Substitutions in a minibinder against Sen15

The target is the probable tRNA-splicing endonuclease subunit Sen15 from Schizosaccharomyces pombe.

Target sequence: MQHNTFLPNDAVEEQKQNPYYGILRAVETDLRLGQRWCELKVHVLDIDLKTKRPLLSGIPVNGQLKDKLQYVLPLYLQETISIEFLSSVFDSMKKLSLPLVKDARGLSGDEFFLYLGIMCSDSTIVYYKITDGLIKPRQNDEE

Starting binder sequence: GARTLGLTSIERTREVDGVARAVLRARPDPTISPATRARAHAVLLEGFAASLRRLGFEVLERRVREDDDGDTELLIFFRPAPPQ

This is the structural model for those sequences.
């Protein structure tokens, strides 16, 4: 049993028909082989009635995020990103009762975050952290 | 050093002094060309700026800078739009 990145039988077949299957596979490969994440799993977000969007979760084995569950949303570079869209992503994660990850720099302590994994035109993946809510400013930014 | 392996963060902040900023954080990967990085940053900045305007904010400035750790910060300065 070596399929820690895909759901059981029916979900795998549905994922292959999803228009985001290509970016999902690209980001998954980079996380597994490039970033050395383990326990990768694919979740299906229902953002609207027409589109099912894949979300990856996994555990980094190296670095500052070691051993902490993280989430990555695969995106093509040309997609329009809005605050409303990202808010819907977080709402969908809550609807699935996923264990959300709090941002330590969150202003109230209840701000959750995820990463965007954006595939650029040269096939590299750029990762951006995004937090649903307000975060504390850096001390040096007030000078 | 022992930095996060290619993962960087987007942090959104709001200051109470009438001008707030949204912060998106990316660590540049040396294998990514400057042109590719600039395109990705511009797409994200434009999307967030458009969202802020739709939500009733005035976008004052968009800036890209390097922080002390070498990470790239994408900054959008904004405030509530004037009443009409």
């Amino acid at each position: 049993m070596q399929h820690n990145t895909f759901l059981p039988n029916d979900a795998v077949e549905e994922q292959k028909q999803n228009p985001y299957y290509g970016i999902l596979r690209a980001v998954e490969t980079d996380l597994r082989l490039g970033q050395r994440w383990c326990e990768l799993k694919v979740h299906v977000l229902d953002i609207d009635l027409k589109t099912k969007r894949p979300l990856l979760s996994g555990i980094p084995v190296n670095g500052q995020l070691k051993d902490k569950l993280q989430y990555v949303l695969p995106l093509y570079l040309q997609e329009t990103i809005s605050i409303e869209f990202l808010s819907s992503v977080f709402d969908s994660m809550k609807k699935l009762s996923l264990p959300l990850v709090k941002d330590a720099r969150g202003l109230s302590g209840d701000e959750f975050f995820l990463y965007l994994g954006i595939m650029c035109s040269d096939s590299t993946i750029v990762y951006y952290k995004i937090t649903d809510g307000l975060i504390k400013p850096r001390q040096n930014d007030e000078e | 050093g022992a930095r996060t392996l290619g993962l960087t963060s987007i942090e959104r902040t709001r200051e109470v002094d009438g001008v707030a900023r949204a912060v998106l954080r990316a660590r540049p990967d040396p294998t990514i060309s400057p042109a590719t990085r600039a395109r990705a940053h511009a797409v994200l900045l434009e999307g967030f700026a458009a969202s802020l305007r739709r939500l009733g904010f005035e976008v004052l400035e968009r800036r890209v800078r390097e922080d002390d750790d070498g990470d790239t910060e994408l900054l959008i300065f904004f405030r509530p739009a004037p009443p009409q």

All structures and binding outcomes here are computed predictions, and none has been checked by experiment.

Problem 1. In the starting binder, loop residue G6 has no steady target contact, and loop residue D68 only grazes target N140. What is G6L+D68Y likely to do to binding?

Solution. Likely diminish it. The binder can no longer be placed with confidence, so there are no contacts to interpret. One loop may need glycine's flexibility, but either substitution could be responsible. The start remains the working design.

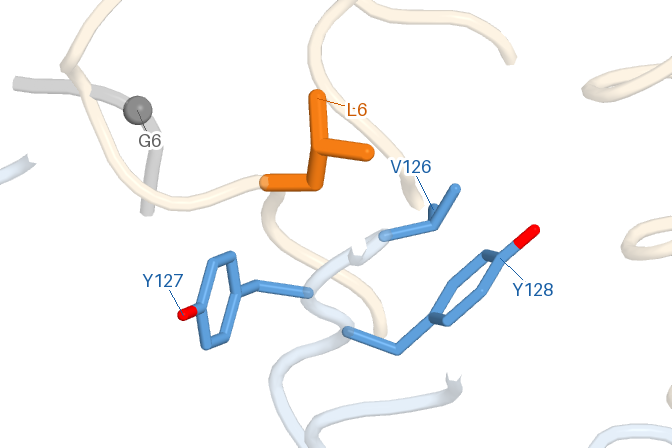
G6L near target V126, Y127 and Y128, with the old binder laid onto the new pose; old side chains are gray, new ones orange and target residues blue. Dashes in these pictures mark polar contacts in a single prediction; the text goes by what most predictions agree on, which may be fewer bonds.

Problem 2. Binder R12, in the first helix, has no steady partner, while R21, in the second strand, forms a salt bridge with target D141. Identify the impact of R12Y+R21Y on binding strength.

Solution. Predicted strength probably decreases, and the pair is dropped. Y12 lies against target P137 and E143, but Y21 only brushes D141. The binder shifts, and its L52 and L55 leave target I83. Losing both the salt bridge and this hydrophobic packing may outweigh the gains.

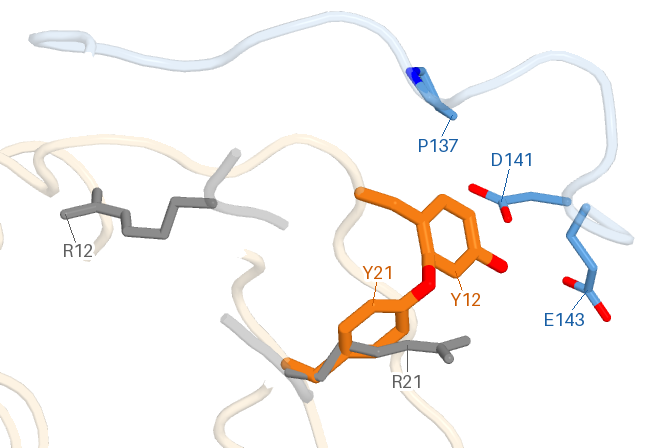
R12Y+R21Y with target P137, D141 and E143, the old binder overlaid on the new pose.

Problem 3. Binder F48, in the second helix, rests on target I83 and L86, whereas R12 makes no lasting contact. Predict the consequence of R12L+F48V for target engagement.

Solution. Probably much weaker engagement, so neither is kept. No reliable pose emerges. Valine is short and a poor helix former, so it may fail to cover this hydrophobic patch, though its effect cannot be separated from that of R12L.

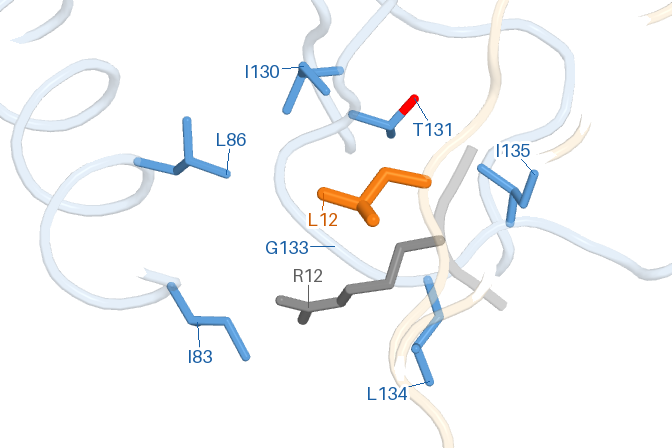
R12L with target I83, L86, I130 and L134 among the residues drawn.

Problem 4. Binder I32, in a loop, touches target V126; I10 in the first helix and L24 in the second strand lack steady partners. What is I10P+L24A+I32V likely to do to binding?

Solution. Likely nothing, and the working design stands. V32 meets target T124 and V126, A24 meets target Y128, and P10 skims target E143. In the shifted pose, binder R3 gains a salt bridge to target D132 while binder F48 loses target I83, so gains and losses may cancel.

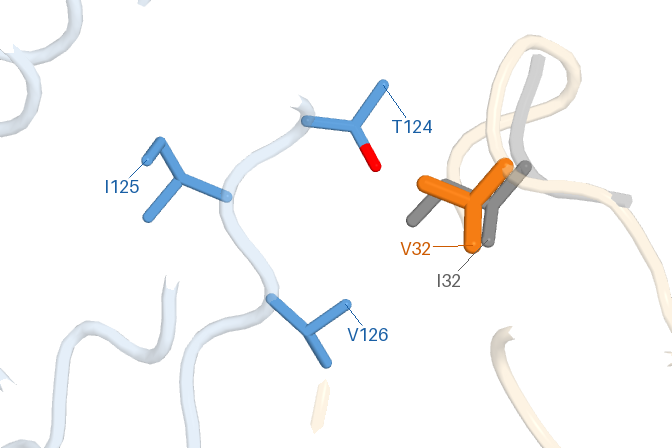
I32V beside target T124, I125 and V126.

Problem 5. Binder I10 has no regular contact, and F48 sits against target I83 and L86. Identify the impact of I10P+F48L on binding strength.

Solution. Predicted strength is essentially unaffected, and the pair is set aside. The pose moves, bringing L48 onto target I81 and S82, while P10 finds no partner. Leucine seems an adequate hydrophobic replacement for the ring.

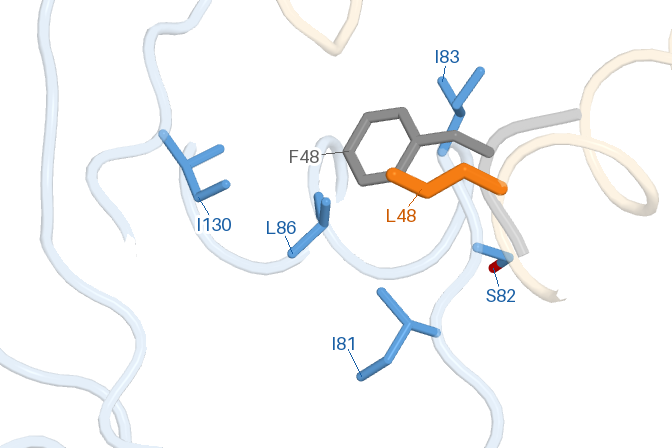
F48L among target I81, S82, I83, L86 and I130.

Problem 6. Neither binder T4, in the first strand, nor T13, in the first helix, touches the target consistently. Predict the consequence of T4P+T13R for engagement.

Solution. Probably no change, so the start is retained. P4 grazes target I83, G133 and L134, and R13 has no steady partner. As the binder shifts, its A2 gains target I83 and its L55 loses it, apparently an even trade.

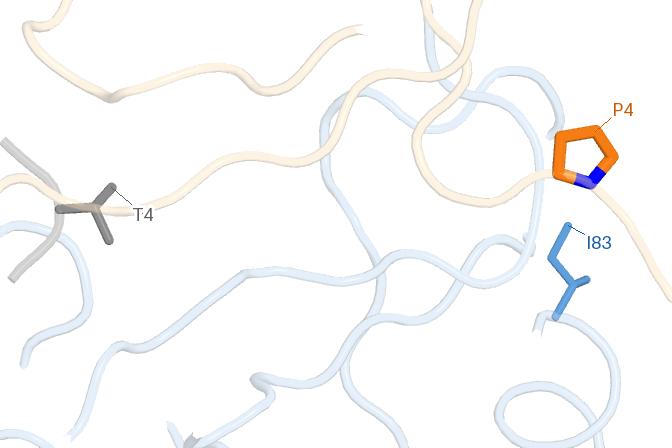
T4P near target I83, with the old binder superposed on the new pose.

Problem 7. Binder loop residue T8 lightly touches target K129, and nearby I10 has no stable contact. What is T8P+I10E likely to do to binding?

Solution. Likely diminish it greatly, and both are discarded. The model finds no dependable placement. Proline may restrict the loop, or glutamate may bring an unwelcome charge, but there are no contacts to decide between them.

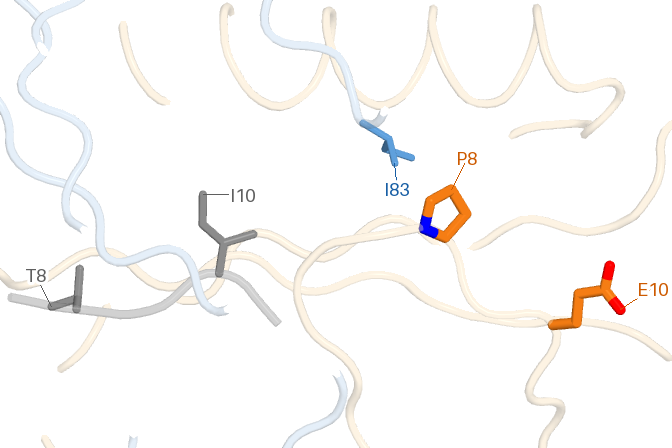
T8P+I10E near target I83, with the old binder laid onto the new pose.

Problem 8. Binder I10 and T13 lack steady contacts, while F48 covers target I83 and L86. Identify the impact of I10P+T13L+F48L on binding strength.

Solution. Predicted strength increases greatly, and this becomes the working design. L13 packs against target I83, L48 moves to target I81, and P10 skims target I83, E84 and S87. The pose shifts so that binder T4, L5 and G6 lie along target I135, L134 and G133, the last through a backbone hydrogen bond.

Design 5 has the same sequence except for T13L and makes no headway, so leucine 13 makes the difference in this background. It plausibly gives target I83 a hydrophobic partner that neither threonine nor arginine supplies.

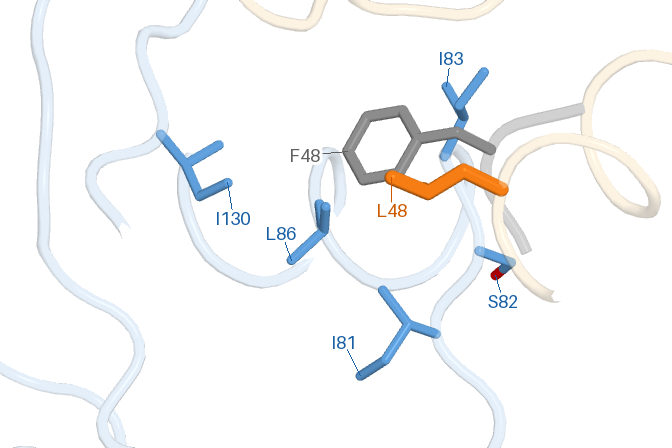
F48L with target I81, S82, I83, L86 and I130 around it.

Problem 9. Binder L13 now rests on target I83. Predict the consequence of L13M for engagement.

Solution. Probably no change, and leucine stays. M13 reaches the same target residue, which suggests that the position needs a fairly long hydrophobic side chain more than one exact shape.

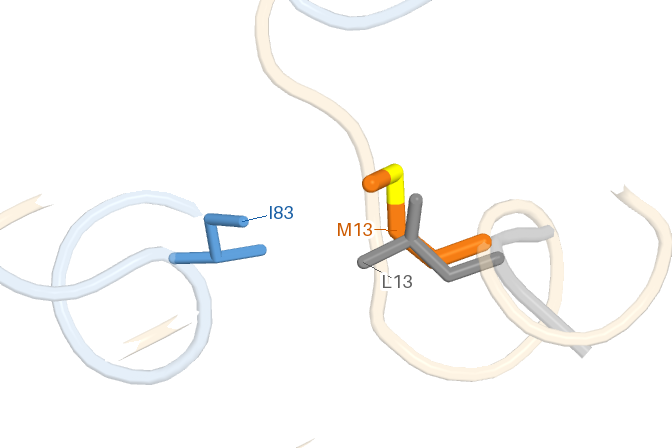
L13M beside target I83.

Problem 10. Binder T4 lies against target I135 and P137, and binder L48 against target I81. What is T4I+L48F likely to do to binding?

Solution. Likely nothing, so neither is adopted. I4 keeps both partners, touches target D141 and forms a backbone hydrogen bond with target I135. F48 reaches target I81 and L86, while binder R21 loses its salt bridge. Position 48 again appears to accept either leucine or phenylalanine.

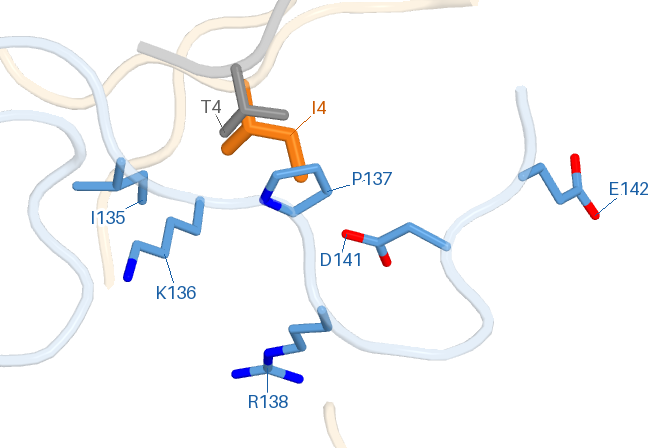
T4I along target I135, K136, P137, R138, D141 and E142.

Problem 11. In the binder's second helix, A40 touches target L77 and L48 touches target I81. Identify the impact of A40I+L48D on binding strength.

Solution. Predicted strength decreases sharply, and the pair is rejected. No trustworthy pose remains. Burying aspartate's charge against a hydrophobic patch would be costly, and isoleucine could crowd a space that fits alanine. Either or both may be at fault.

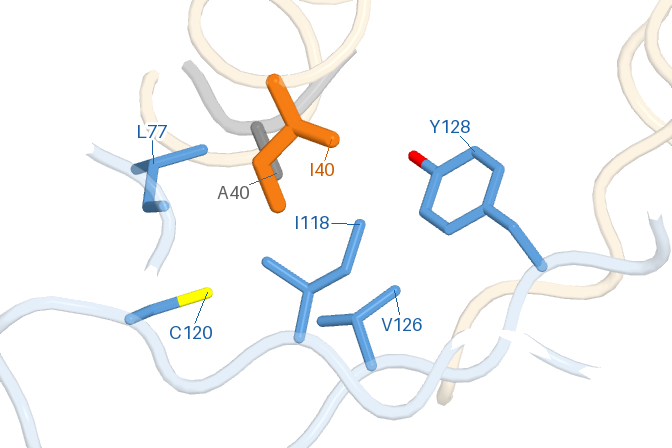
A40I with target L77, I118, C120, V126 and Y128.

Problem 12. Binder R25, in the second strand, pairs its backbone with target K129, but its positive charge sits near target R105, K129 and R138. Predict the consequence of R25V for engagement.

Solution. Probably no change, and arginine stays. V25 preserves the backbone hydrogen bond and removes the like charge, while contacts near the binder's N terminus rearrange. The repulsion may cost little, perhaps because water screens it.

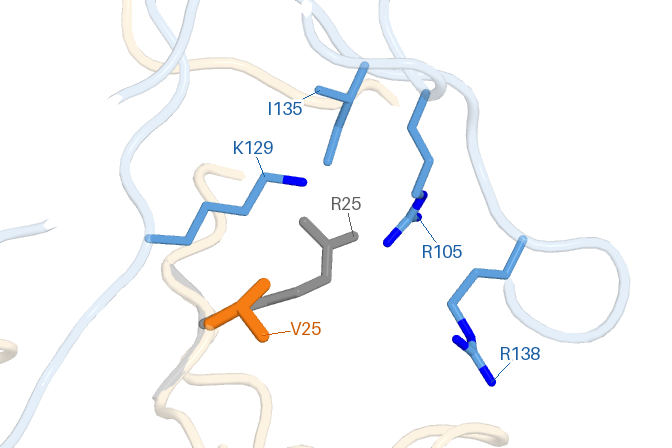
R25V near target R105, K129, I135 and R138.

Problem 13. Binder R12 brushes target G133 and L134. Binder R21 holds target D141 through packing, a salt bridge and a hydrogen bond to its backbone. What is R12V+R21Y likely to do to binding?

Solution. Likely nothing, and the working design is unchanged. V12 has no steady partner, and Y21 only grazes target P137 and R138. Binder R65 also loses its bridge to target D141, while binder R25 gains one to target D103. The D141 bridges seem dispensable in this background.

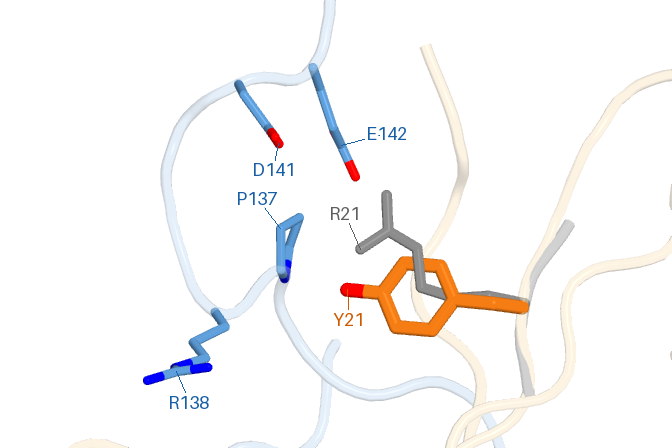
R21Y with target P137, R138, D141 and E142.

Problem 14. Binder L24, in the second strand, leans on target I130. Identify the impact of L24Y on binding strength.

Solution. Modelled strength is about the same, so leucine is retained. Y24 still meets target I130, suggesting there is room for a ring. New hydrogen bonds to target D132 may offset the packing lost at target I81 and I118.

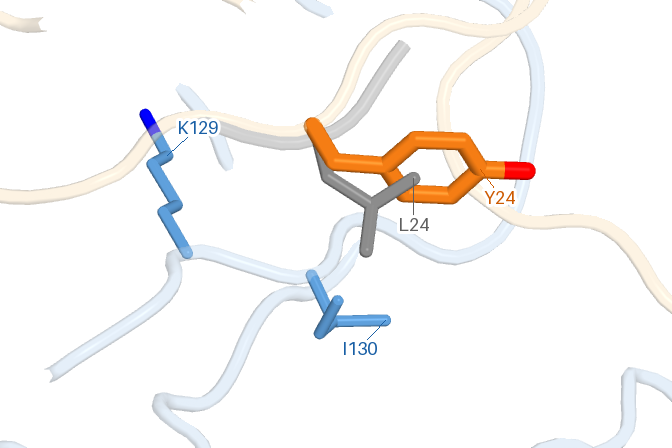
L24Y beside target K129 and I130.

Problem 15. Binder R21 has both a salt bridge and a hydrogen bond to target D141. Predict the consequence of R21Y alone for engagement.

Solution. Probably no change, and it is not carried forward. Y21 packs against target D141 and hydrogen-bonds to it, so a neutral polar contact seems sufficient. The probable loss in design 2 may therefore reflect R12Y or the earlier background.

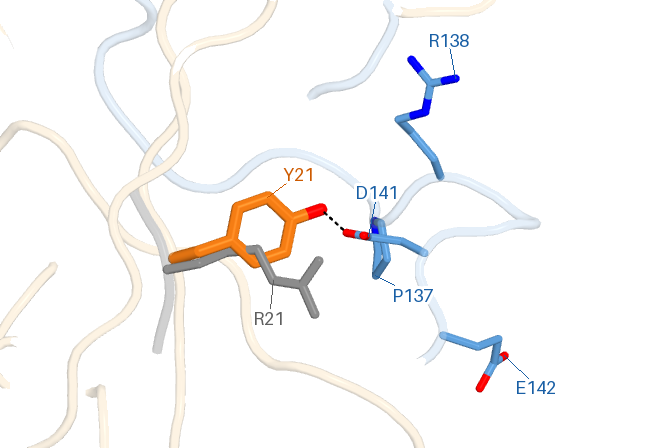
R21Y near target P137, R138, D141 and E142.

Problem 16. Binder R25 bonds to the backbone of target K129 amid positive target side chains. What is R25I likely to do to binding?

Solution. Likely nothing, and the working design stands. Like valine, isoleucine suits a strand and keeps the backbone hydrogen bond. Removing the charge again brings no predicted benefit, so the backbone pairing may be this position's main contribution.

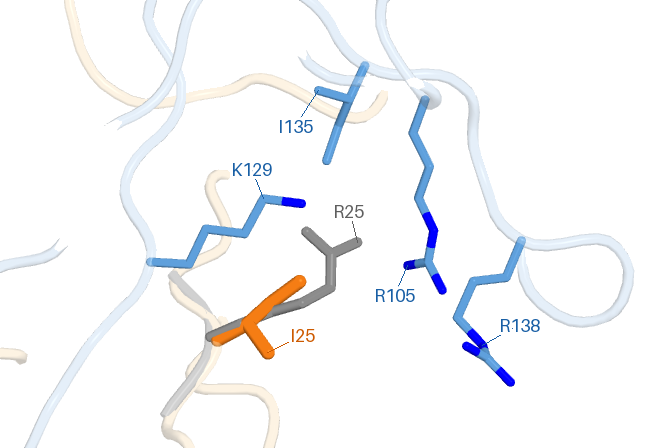
R25I with target R105, K129, I135 and R138.

Problem 17. Binder L24 touches target I130, and R25 pairs with target K129. Binder L44, in the second helix, nestles among target I81, I118 and Y128. Identify the impact of L24Y+R25Y+L44M on binding strength.

Solution. Predicted strength decreases, and all three are dropped. Y24 keeps target I130. Y25 keeps the backbone pairing, hydrogen-bonds to target R105 and lies against target I135 and R138, while M44 adds target L116. Binder L7, however, loses target I130 and G133.

These contacts do not clearly explain the decline. Since L24Y alone is neutral, suspicion falls on R25Y, L44M or the combination.

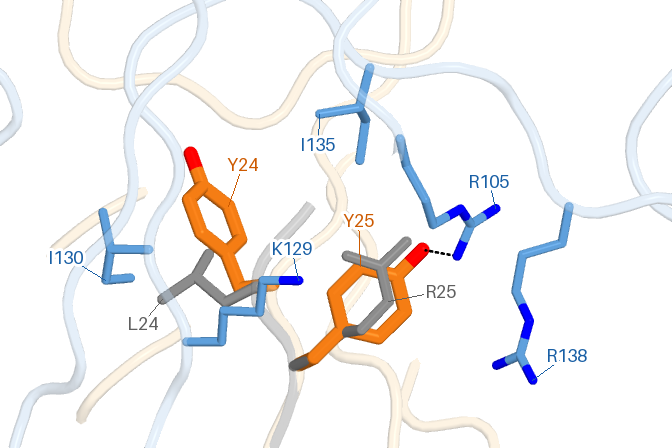
L24Y+R25Y among target R105, K129, I130, I135 and R138.

Problem 18. Binder G47, in the second helix, makes only glancing contact with target I81. Predict the consequence of G47Q for engagement.

Solution. Probably stronger engagement, and G47Q joins the working design. Q47 hydrogen-bonds to the backbone of target E79 and I81 and rests on target T80, although binder L48 loses target I81. Glutamine's amide likely satisfies backbone groups in this loop that glycine cannot reach, and replacing glycine may also steady the helix.

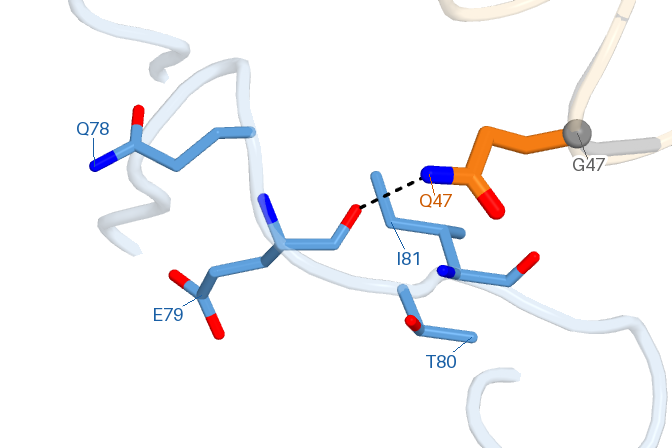
G47Q beside target Q78, E79, T80 and I81.

Problem 19. Binder P10 skims target E84 and S87. Binder loop residue R27 lies against target Y115 and shares a backbone hydrogen bond with target Y127. What is P10I+R27P likely to do to binding?

Solution. Likely enhance it slightly, and both are kept. I10 packs against target E84. P27, which has no backbone NH to donate, loses the hydrogen bond and only brushes target Y115 and Y127. Fuller packing at position 10 or a stiffer loop may compensate, but neither substitution is tested alone.

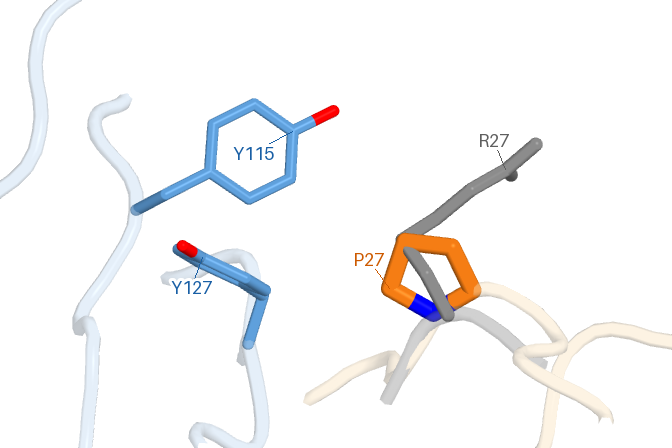
R27P with target Y115 and Y127.

Design 19 is the best overall, with a confidently modelled interface and far better predicted binding than the start. Position 10 has returned to isoleucine, so the net change is T13L+R27P+G47Q+F48L.

Final binder sequence: GARTLGLTSIERLREVDGVARAVLRAPPDPTISPATRARAHAVLLEQLAASLRRLGFEVLERRVREDDDGDTELLIFFRPAPPQ

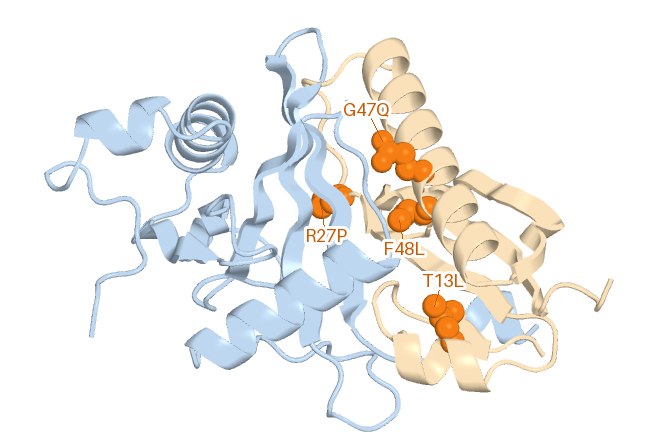
The final complex, with the target pale blue, the binder pale orange and the side chains that differ from the start as orange spheres.

Against this target, the predictions favor hydrophobic cover for target I83, supplied by binder L52, L55 and a leucine or methionine at position 13. They also favor glutamine at binder position 47, bonding to the backbone of target E79 and I81. Positions 13 and 47 have the clearest support.

The rest of the modelled interface sets binder L44 against target I118 and Y128, with binder A26, H41 and L74 also around Y128. Binder positions 4, 6, 7 and 25 make backbone hydrogen bonds along target K129 to I135. Binder position 48 accepts leucine or phenylalanine, position 24 leucine or tyrosine, and position 25 arginine, valine or isoleucine. Once L13 is present, removing the charge at binder position 21 or 25 by a single substitution changes little.

The predictions disfavor designs carrying valine or aspartate at binder position 48, G6L or T8P in the N-terminal loop, added bulk at position 40, R12Y with R21Y, or tyrosines at 24 and 25 together with M44. Each of these warnings comes from substitutions made together, so it applies most firmly to the combination tested.